Minibinder variants against ribosomal processing cysteine protease Prp from Anaerosporobacter

Target sequence: MTRITPIKEKNKLVGFKLDGHASFRNCGYDIVCAAISCLSINMINSLQEIAHKEVDVYQGNGFVEYRLHDKPSIQSNILLESARLGYMSIAEEYPNNIEYKRK

Starting binder sequence: SLEEEAKEAEEELREVANKIVDTFKELGDEEAAEVQKRNYAAKEKVVRSFDTDEEKIGLAKLLKKARELFLKLLEEVKAAQ

In silico complex, binder last:
């Protein structure tokens, strides 16, 4: 099971932690893992190339995390909100695979 | 057939991706439109990497649903301008 937790700074969404997700690359034949990884990678690229933000990506023992390095902007807020909606949608459809944590 | 269903699911994902690209163009952000074209190409590659039509269908539908939510948010932004 992957637990997705929003990361907030000063009550603003700045990123996500995906606990139970070893990397964005090696999902094997797990389509739910692949969907989450695709969503996450596309969001990182969009934050970098559309919102022009630096994005910190961390990998630890059994987790992956990405978050804005720079201050949020209107564009980064919209993009990150779209990611939140996407994660919640996948978690709703596959509750045994994905849990979206509000905190 | 499952093969036909997989092709249709992939086409539907493409259609949503194209609408997102067009929405950014209508907002006057050609740079964002190009980023979304590249993001779609990456999704298409991942879908094609799966061996079975059932896996391709499932993944394409999950990605499409997430992209429809993004499109709806973008349309709300456009309408507010």
């Amino acid at each position: 099971m992957t637990r997705i937790t929003p990361i907030k700074e000063k009550n603003k969404l700045v990123g996500f932690k995906l606990d139970g997700h070893a990397s964005f690359r090696n999902c094997g034949y797990d389509i739910v893992c692949a969907a989450i990884s695709c969503l996450s990678i596309n969001m990182i690229n969009s934050l970098q190339e559309i919102a022009h933000k630096e994005v910190d990506v961390y990998q630890g023992n059994g987790f992956v995390e990405y978050r804005l390095h720079d201050k949020p902007s209107i564009q980064s807020n919209i993009l990150l909100e779209s990611a939140r909606l996407g994660y919640m949608s996948i978690a709703e459809e596959y509750p045994n695979n994905i849990e979206y944590k509000r905190k | 057939s499952l093969e036909e269903e997989a092709k249709e699911a992939e086409e539907e994902l493409r259609e949503v991706a194209n609408k997102i690209v067009d929405t950014f163009k209508e907002l006057g952000d050609e740079e964002a439109a190009e980023v979304q074209k590249r993001n779609y190409a990456a999704k298409e590659k991942v879908v094609r990497s799966f061996d079975t039509d059932e896996e391709k269908i499932g993944l394409a539908k999950l990605l499409k649903k997430a992209r429809e939510l993004f499109l709806k948010l973008l349309e709300e932004v456009k309408a507010a301008q």

All structures here are computed, and every stated effect on binding comes from a calculated interface score rather than an experiment.

1. The first variant changes the starting binder from A to V at position 6 and K to E at position 19, helix 1 sites without steady target contact. It ranks worse, so the parent sequence, meaning the best design so far, is unchanged. No reliable complex is predicted, which the contacts do not explain.

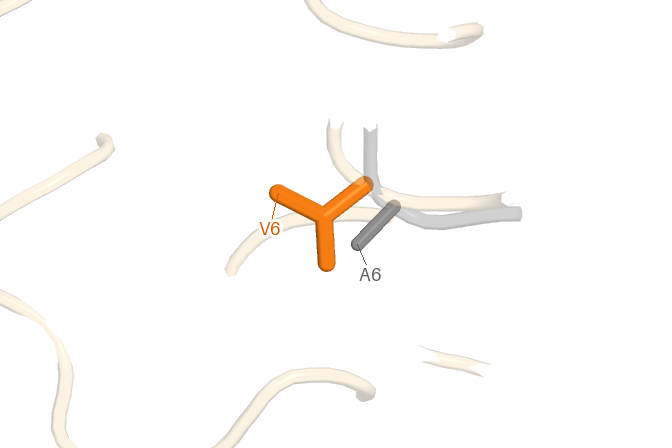
A6V, with no target residue close enough to draw; close-ups show old side chains gray, new ones orange and target residues blue. Each close-up shows one of several predicted models, with close polar atoms joined by dashes; the text goes by what most predictions agree on, which may be fewer bonds.

2. The mutations are A to Q at position 42 and L to V at position 59. Binder A42 grazes target N42, and L59 rests on target I31, A34 and A35. The pair is predicted to improve binding and becomes the parent sequence. Q42 hydrogen-bonds to target N42, while V59 keeps I31 and A35. The longer amide may supply a polar partner that alanine cannot, though neither mutation is tested alone.

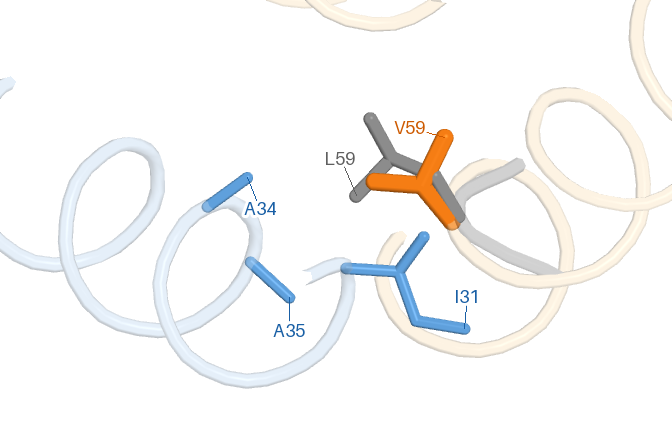
L59V with target I31, A34 and A35.

3. Helix 2 receives V to W at position 35 and V to I at position 46. Binder V35 lies against target E49 and I50, and V46 against target C38. The variant is far inferior by the score and is dropped. Its placement on the target is uncertain; added bulk, particularly tryptophan's, may crowd the interface.

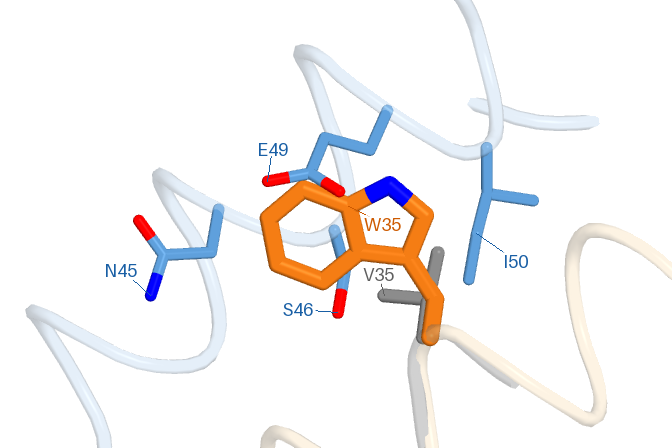
V35W superimposed on the parent pose, with target N45, S46, E49 and I50.

4. This variant has Q to H at position 36 and F to D at position 50. Binder Q36 hydrogen-bonds to target S46, and the loop residue F50 covers target Y29, D30, I31 and A34. It ranks far worse and is discarded. No dependable binding mode emerges. Replacing an aromatic ring with a negative charge near target D30 could be costly, as could disturbing the hydrogen bond.

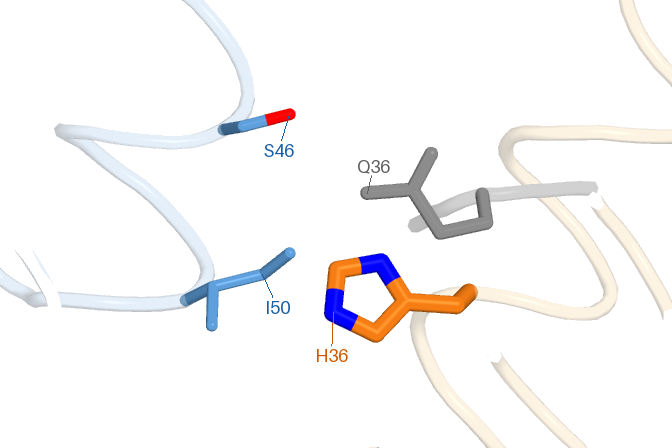
Q36H superimposed on the parent pose, with target S46 and I50.

5. Helix 3 takes L to F at position 74, which has no steady target contact, and V to A at position 77, which touches target I78. Predicted binding is impaired, and the parent sequence stays. F74 finds no lasting partner, and A77 still reaches target I78, but binder L73 no longer does. Thinner hydrophobic cover over I78 may be responsible.

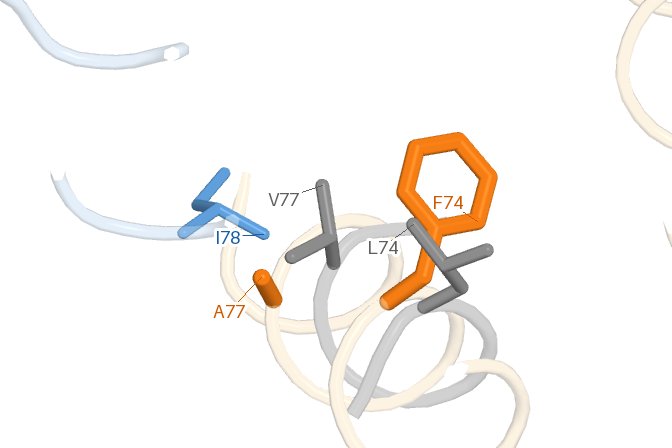
V77A and L74F with target I78.

6. The mutations are L to T at position 63 and L to Q at position 69. Binder L63 meets target A35 and C38, and L69 meets target L85. By the score the variant is far inferior, and it is set aside. The complex cannot be modelled with confidence, perhaps because polar side chains replace two leucines that fit nonpolar surfaces.

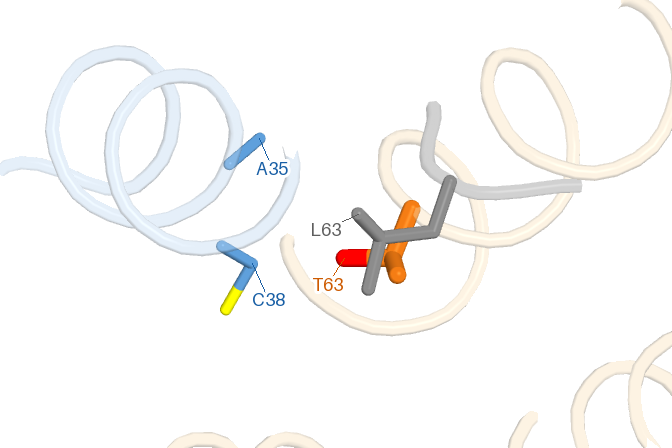
L63T with target A35 and C38.

7. Next come K to R at position 43 and A to K at position 66. Binder K43 touches target C38 and hydrogen-bonds to target N42, while A66 sits against target L39. The pair ranks far worse and is not kept. The prediction settles on no clear pose. A long, charged lysine may not fit where alanine meets a leucine, though arginine could also contribute.

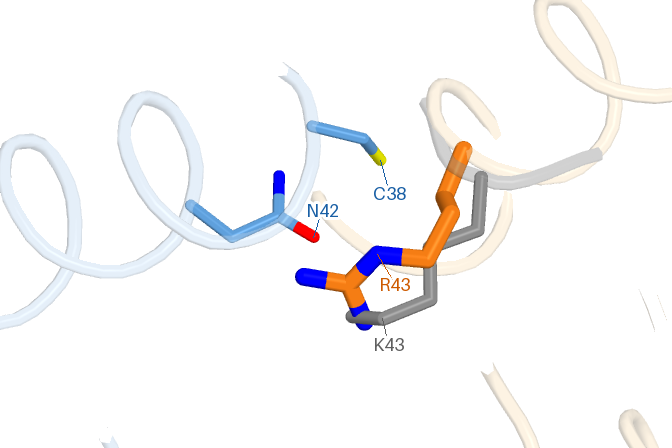
K43R superimposed on the parent pose, with target C38 and N42.

8. The single mutation is L to Y at position 62, where leucine nestles among target I31, V32, A35, I90 and Y94. It is predicted to impair binding severely and is rejected. No trustworthy pose remains, suggesting that this hydrophobic pocket cannot accommodate a larger, rigid ring with a hydroxyl group.

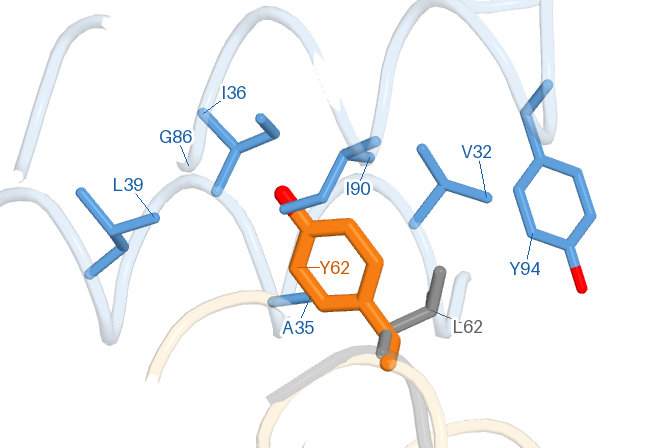
L62Y superimposed on the parent pose, with target residues including V32, A35, I90 and Y94.

9. Two charges are reversed, E to K at position 34 and E to K at position 55. Binder E34 has no steady target contact, and E55 touches target I31. The variant is far superior by the score and becomes the parent sequence. K55 lies on both target Y29 and I31, and binder D51 also meets Y29, while K34 still has no steady partner. Binder Q42 and K43 lose their hydrogen bonds to target N42, and V35 loses target E49. The extra packing, or a better charge match to acidic target residues such as D30, may outweigh these losses; the two mutations' shares are unknown.

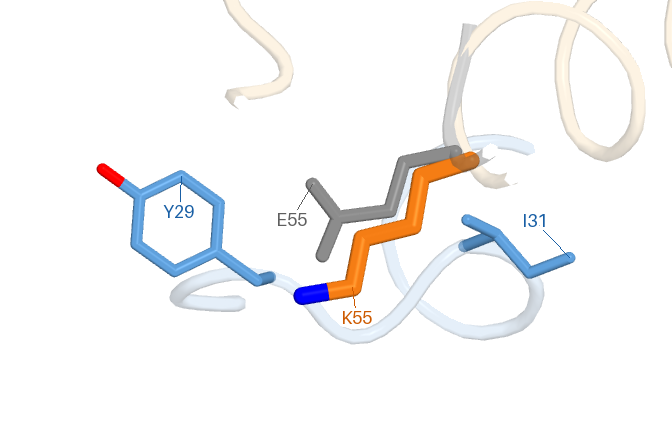
E55K with target Y29 and I31.

10. This variant carries A to I at position 32 and S to A at position 49. Binder A32 contacts target I50, and S49 brushes target Y29. It ranks far worse, leaving the parent sequence in place. The binder's position is poorly defined. Isoleucine may be too bulky beside target I50, or the serine may help shape the end of helix 2.

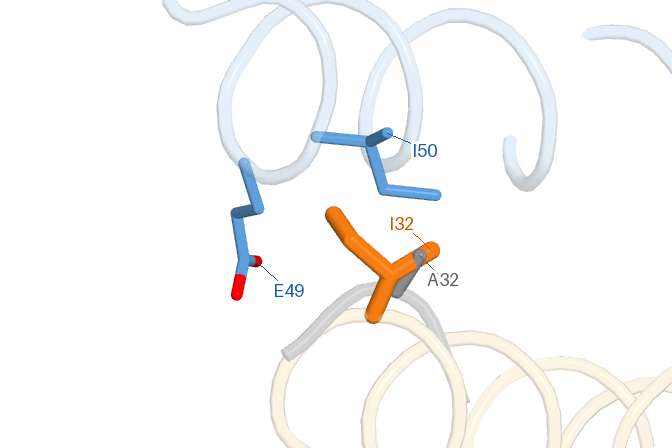
A32I superimposed on the parent pose, with target E49 and I50.

11. The mutation is K to Q at position 43, where lysine now touches only target C38. Predicted binding improves, and this becomes the parent sequence. Q43 keeps C38 and hydrogen-bonds to target N42, as binder Q42 does once more. Binder V35 regains target E49 and Q36 reaches target I50, although L63 loses target C38 and K65 loses its salt bridge to target E93. A neutral amide, able to both donate and accept hydrogen bonds, probably suits the target's asparagine better than a positive charge.

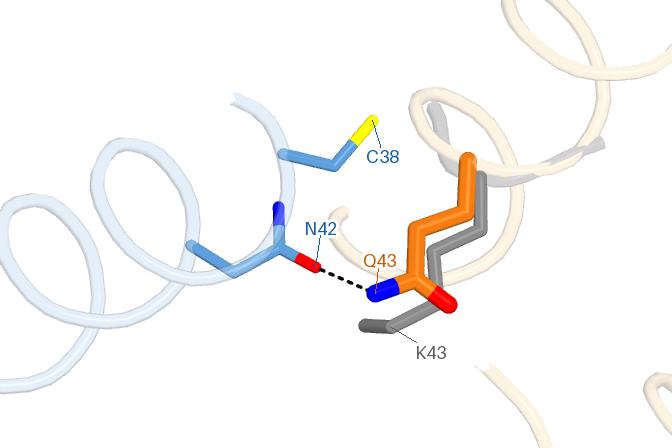
K43Q with target C38 and N42.

12. The mutations are L to F at position 62 and L to M at position 63. Binder L62 contacts target V32, A35, I90, E93 and Y94, and L63 contacts A35. The result is far inferior by the score and is dropped. No reliable pose is found. Both replacements are hydrophobic, so shape seems to matter, with a ring at position 62 again suspect.

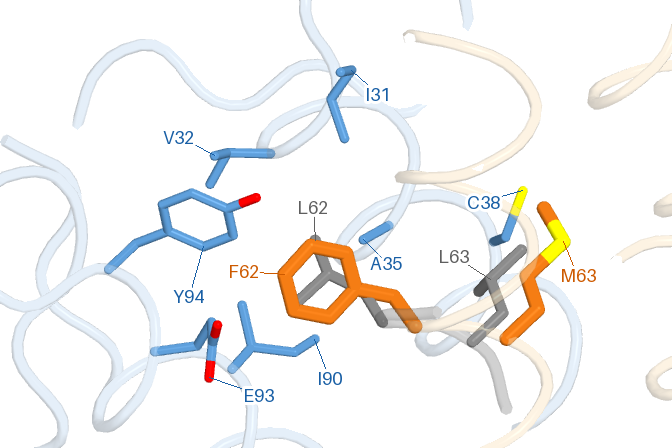
L62F and L63M with target residues including V32, A35, I90 and Y94.

13. A binder loop changes from D to F at position 29, where aspartate only skims target I50 and Q75. The variant ranks about the same, and the parent sequence is retained. F29 makes no steady target contact, while binder Q36 loses target I50 and F70 loses target L79. The site seems too peripheral for a ring to add useful packing.

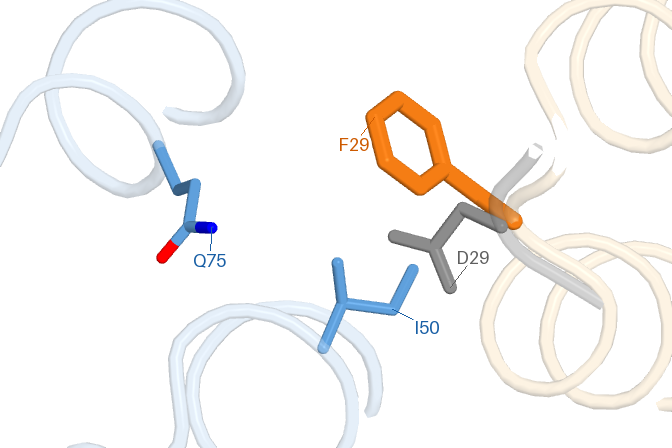
D29F with target I50 and Q75.

14. The mutation is R to H at position 38, where arginine forms a salt bridge with target E49. Predicted binding is essentially unchanged, so arginine stays. H38 only grazes target N45, and binder Q42 loses its hydrogen bonds to target N42 and N45. The salt bridge apparently contributes little, perhaps because water competes for it.

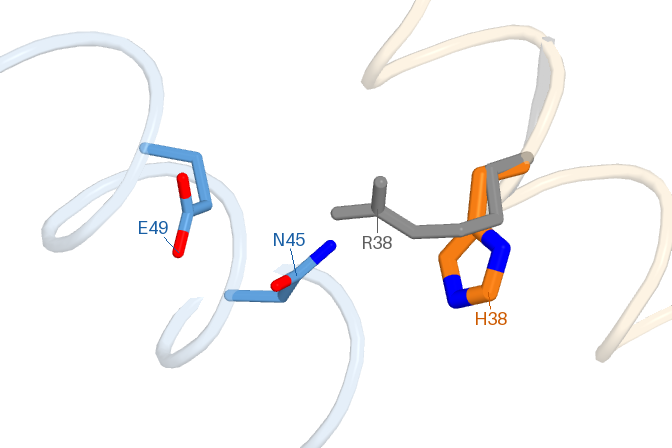
R38H with target N45 and E49.

15. This variant combines A to I at position 32 with V to I at position 46, sites facing target I50 and C38 respectively. It ranks worse and is not adopted. Both isoleucines keep those partners and binder A66 gains target L39, but binder Q42 and Q43 lose their hydrogen bonds to target N42, and Q42 also its bond to N45. The extra bulk may shift helix 2 enough to disturb this polar network.

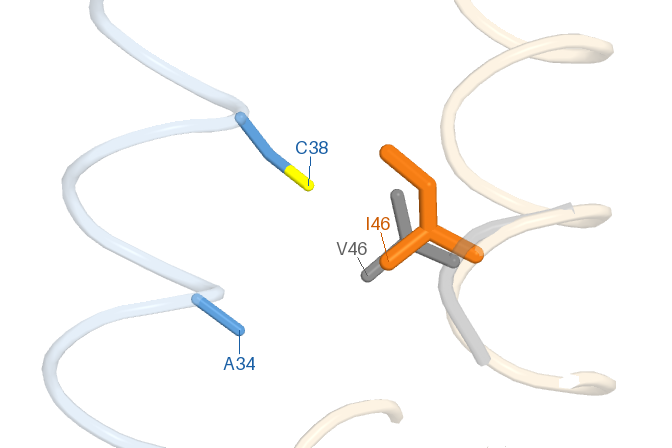
V46I with target A34 and C38.

16. The mutations are L to F at position 62, in the pocket by target V32, I90 and Y94, and L to E at position 63, against target A35. They are predicted to impair binding sharply and are discarded. The model gives no credible placement. A ring may again overfill the pocket, and glutamate would put a charge against a nonpolar surface.

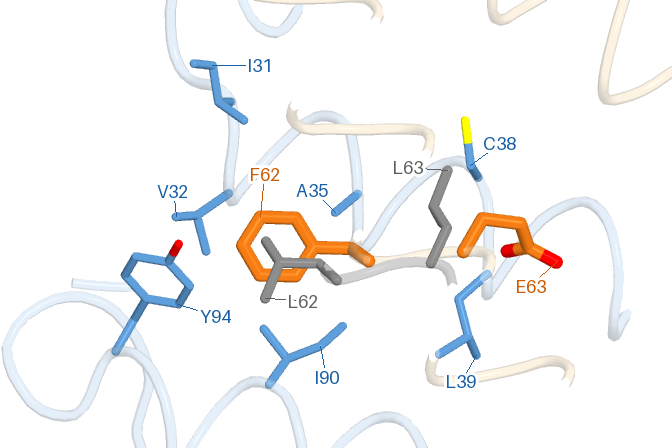
L62F and L63E with target residues including V32, A35, C38 and I90.

17. The change is R to K at position 38, the salt-bridge partner of target E49. The variant is level with the parent sequence by the score and does not replace it. K38 makes only glancing contact with E49, and binder Q36 loses target I50. As with histidine, the bridge appears dispensable.

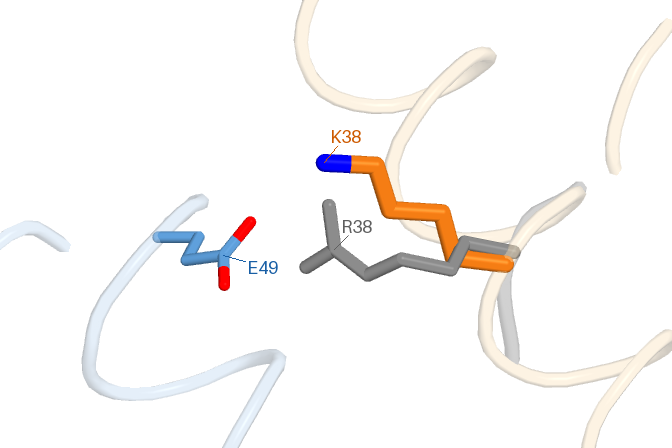
R38K with target E49.

18. Helix 3 receives R to Y at position 67 and L to M at position 69. Binder R67 just reaches target N42, and L69 rests on target L85. The variant ranks far worse and is rejected. M69 keeps L85, Y67 hydrogen-bonds to target N42, and binder K65 regains its salt bridge to target E93. However, binder N39 loses its bond to the backbone of target N42, and Q42 its bonds to target N42 and N45. Tyrosine may displace better partners, though methionine could share the cost.

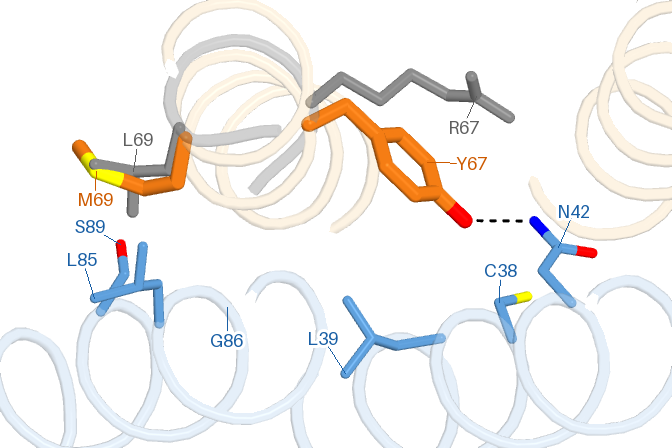
L69M and R67Y with target residues including N42 and L85.

The best design overall is variant 11, which carries K34, Q42, Q43, K55 and V59. It ranks far better than the start and has a confidently predicted interface.

Final binder sequence: SLEEEAKEAEEELREVANKIVDTFKELGDEEAAKVQKRNYAQQEKVVRSFDTDEKKIGVAKLLKKARELFLKLLEEVKAAQ

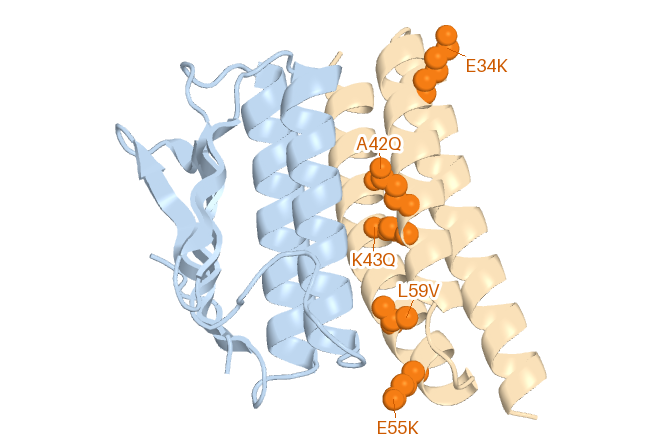
The final complex, with the target pale blue, the binder pale orange and side chains that differ from the start as orange spheres.

Against this target, the predictions favor a close-fitting hydrophobic face built mainly from binder helix 3. L62 fills the pocket by target V32, A35, I90 and Y94, with V59 on target I31 and L63 on target A35. Binder L69, F70, L73 and V77 cover the target from I78 to L85, and F50 and K55 lie over target Y29 and I31. Lysines at binder positions 34 and 55 are favored as a pair over glutamates.

On helix 2, the predictions favor neutral amides at positions 36, 39, 42 and 43, hydrogen-bonding to target N42, N45 and S46, flanked by compact A32, V35 and V46. Binder positions 29 and 38 tolerate the changes tried, without gain.

The clearest thing to avoid is an aromatic ring at binder position 62. Evidence from paired mutations also argues against extra bulk at 32, 35, 46, 66 and 67, polar residues at 50, 63 and 69, and a smaller side chain at 77.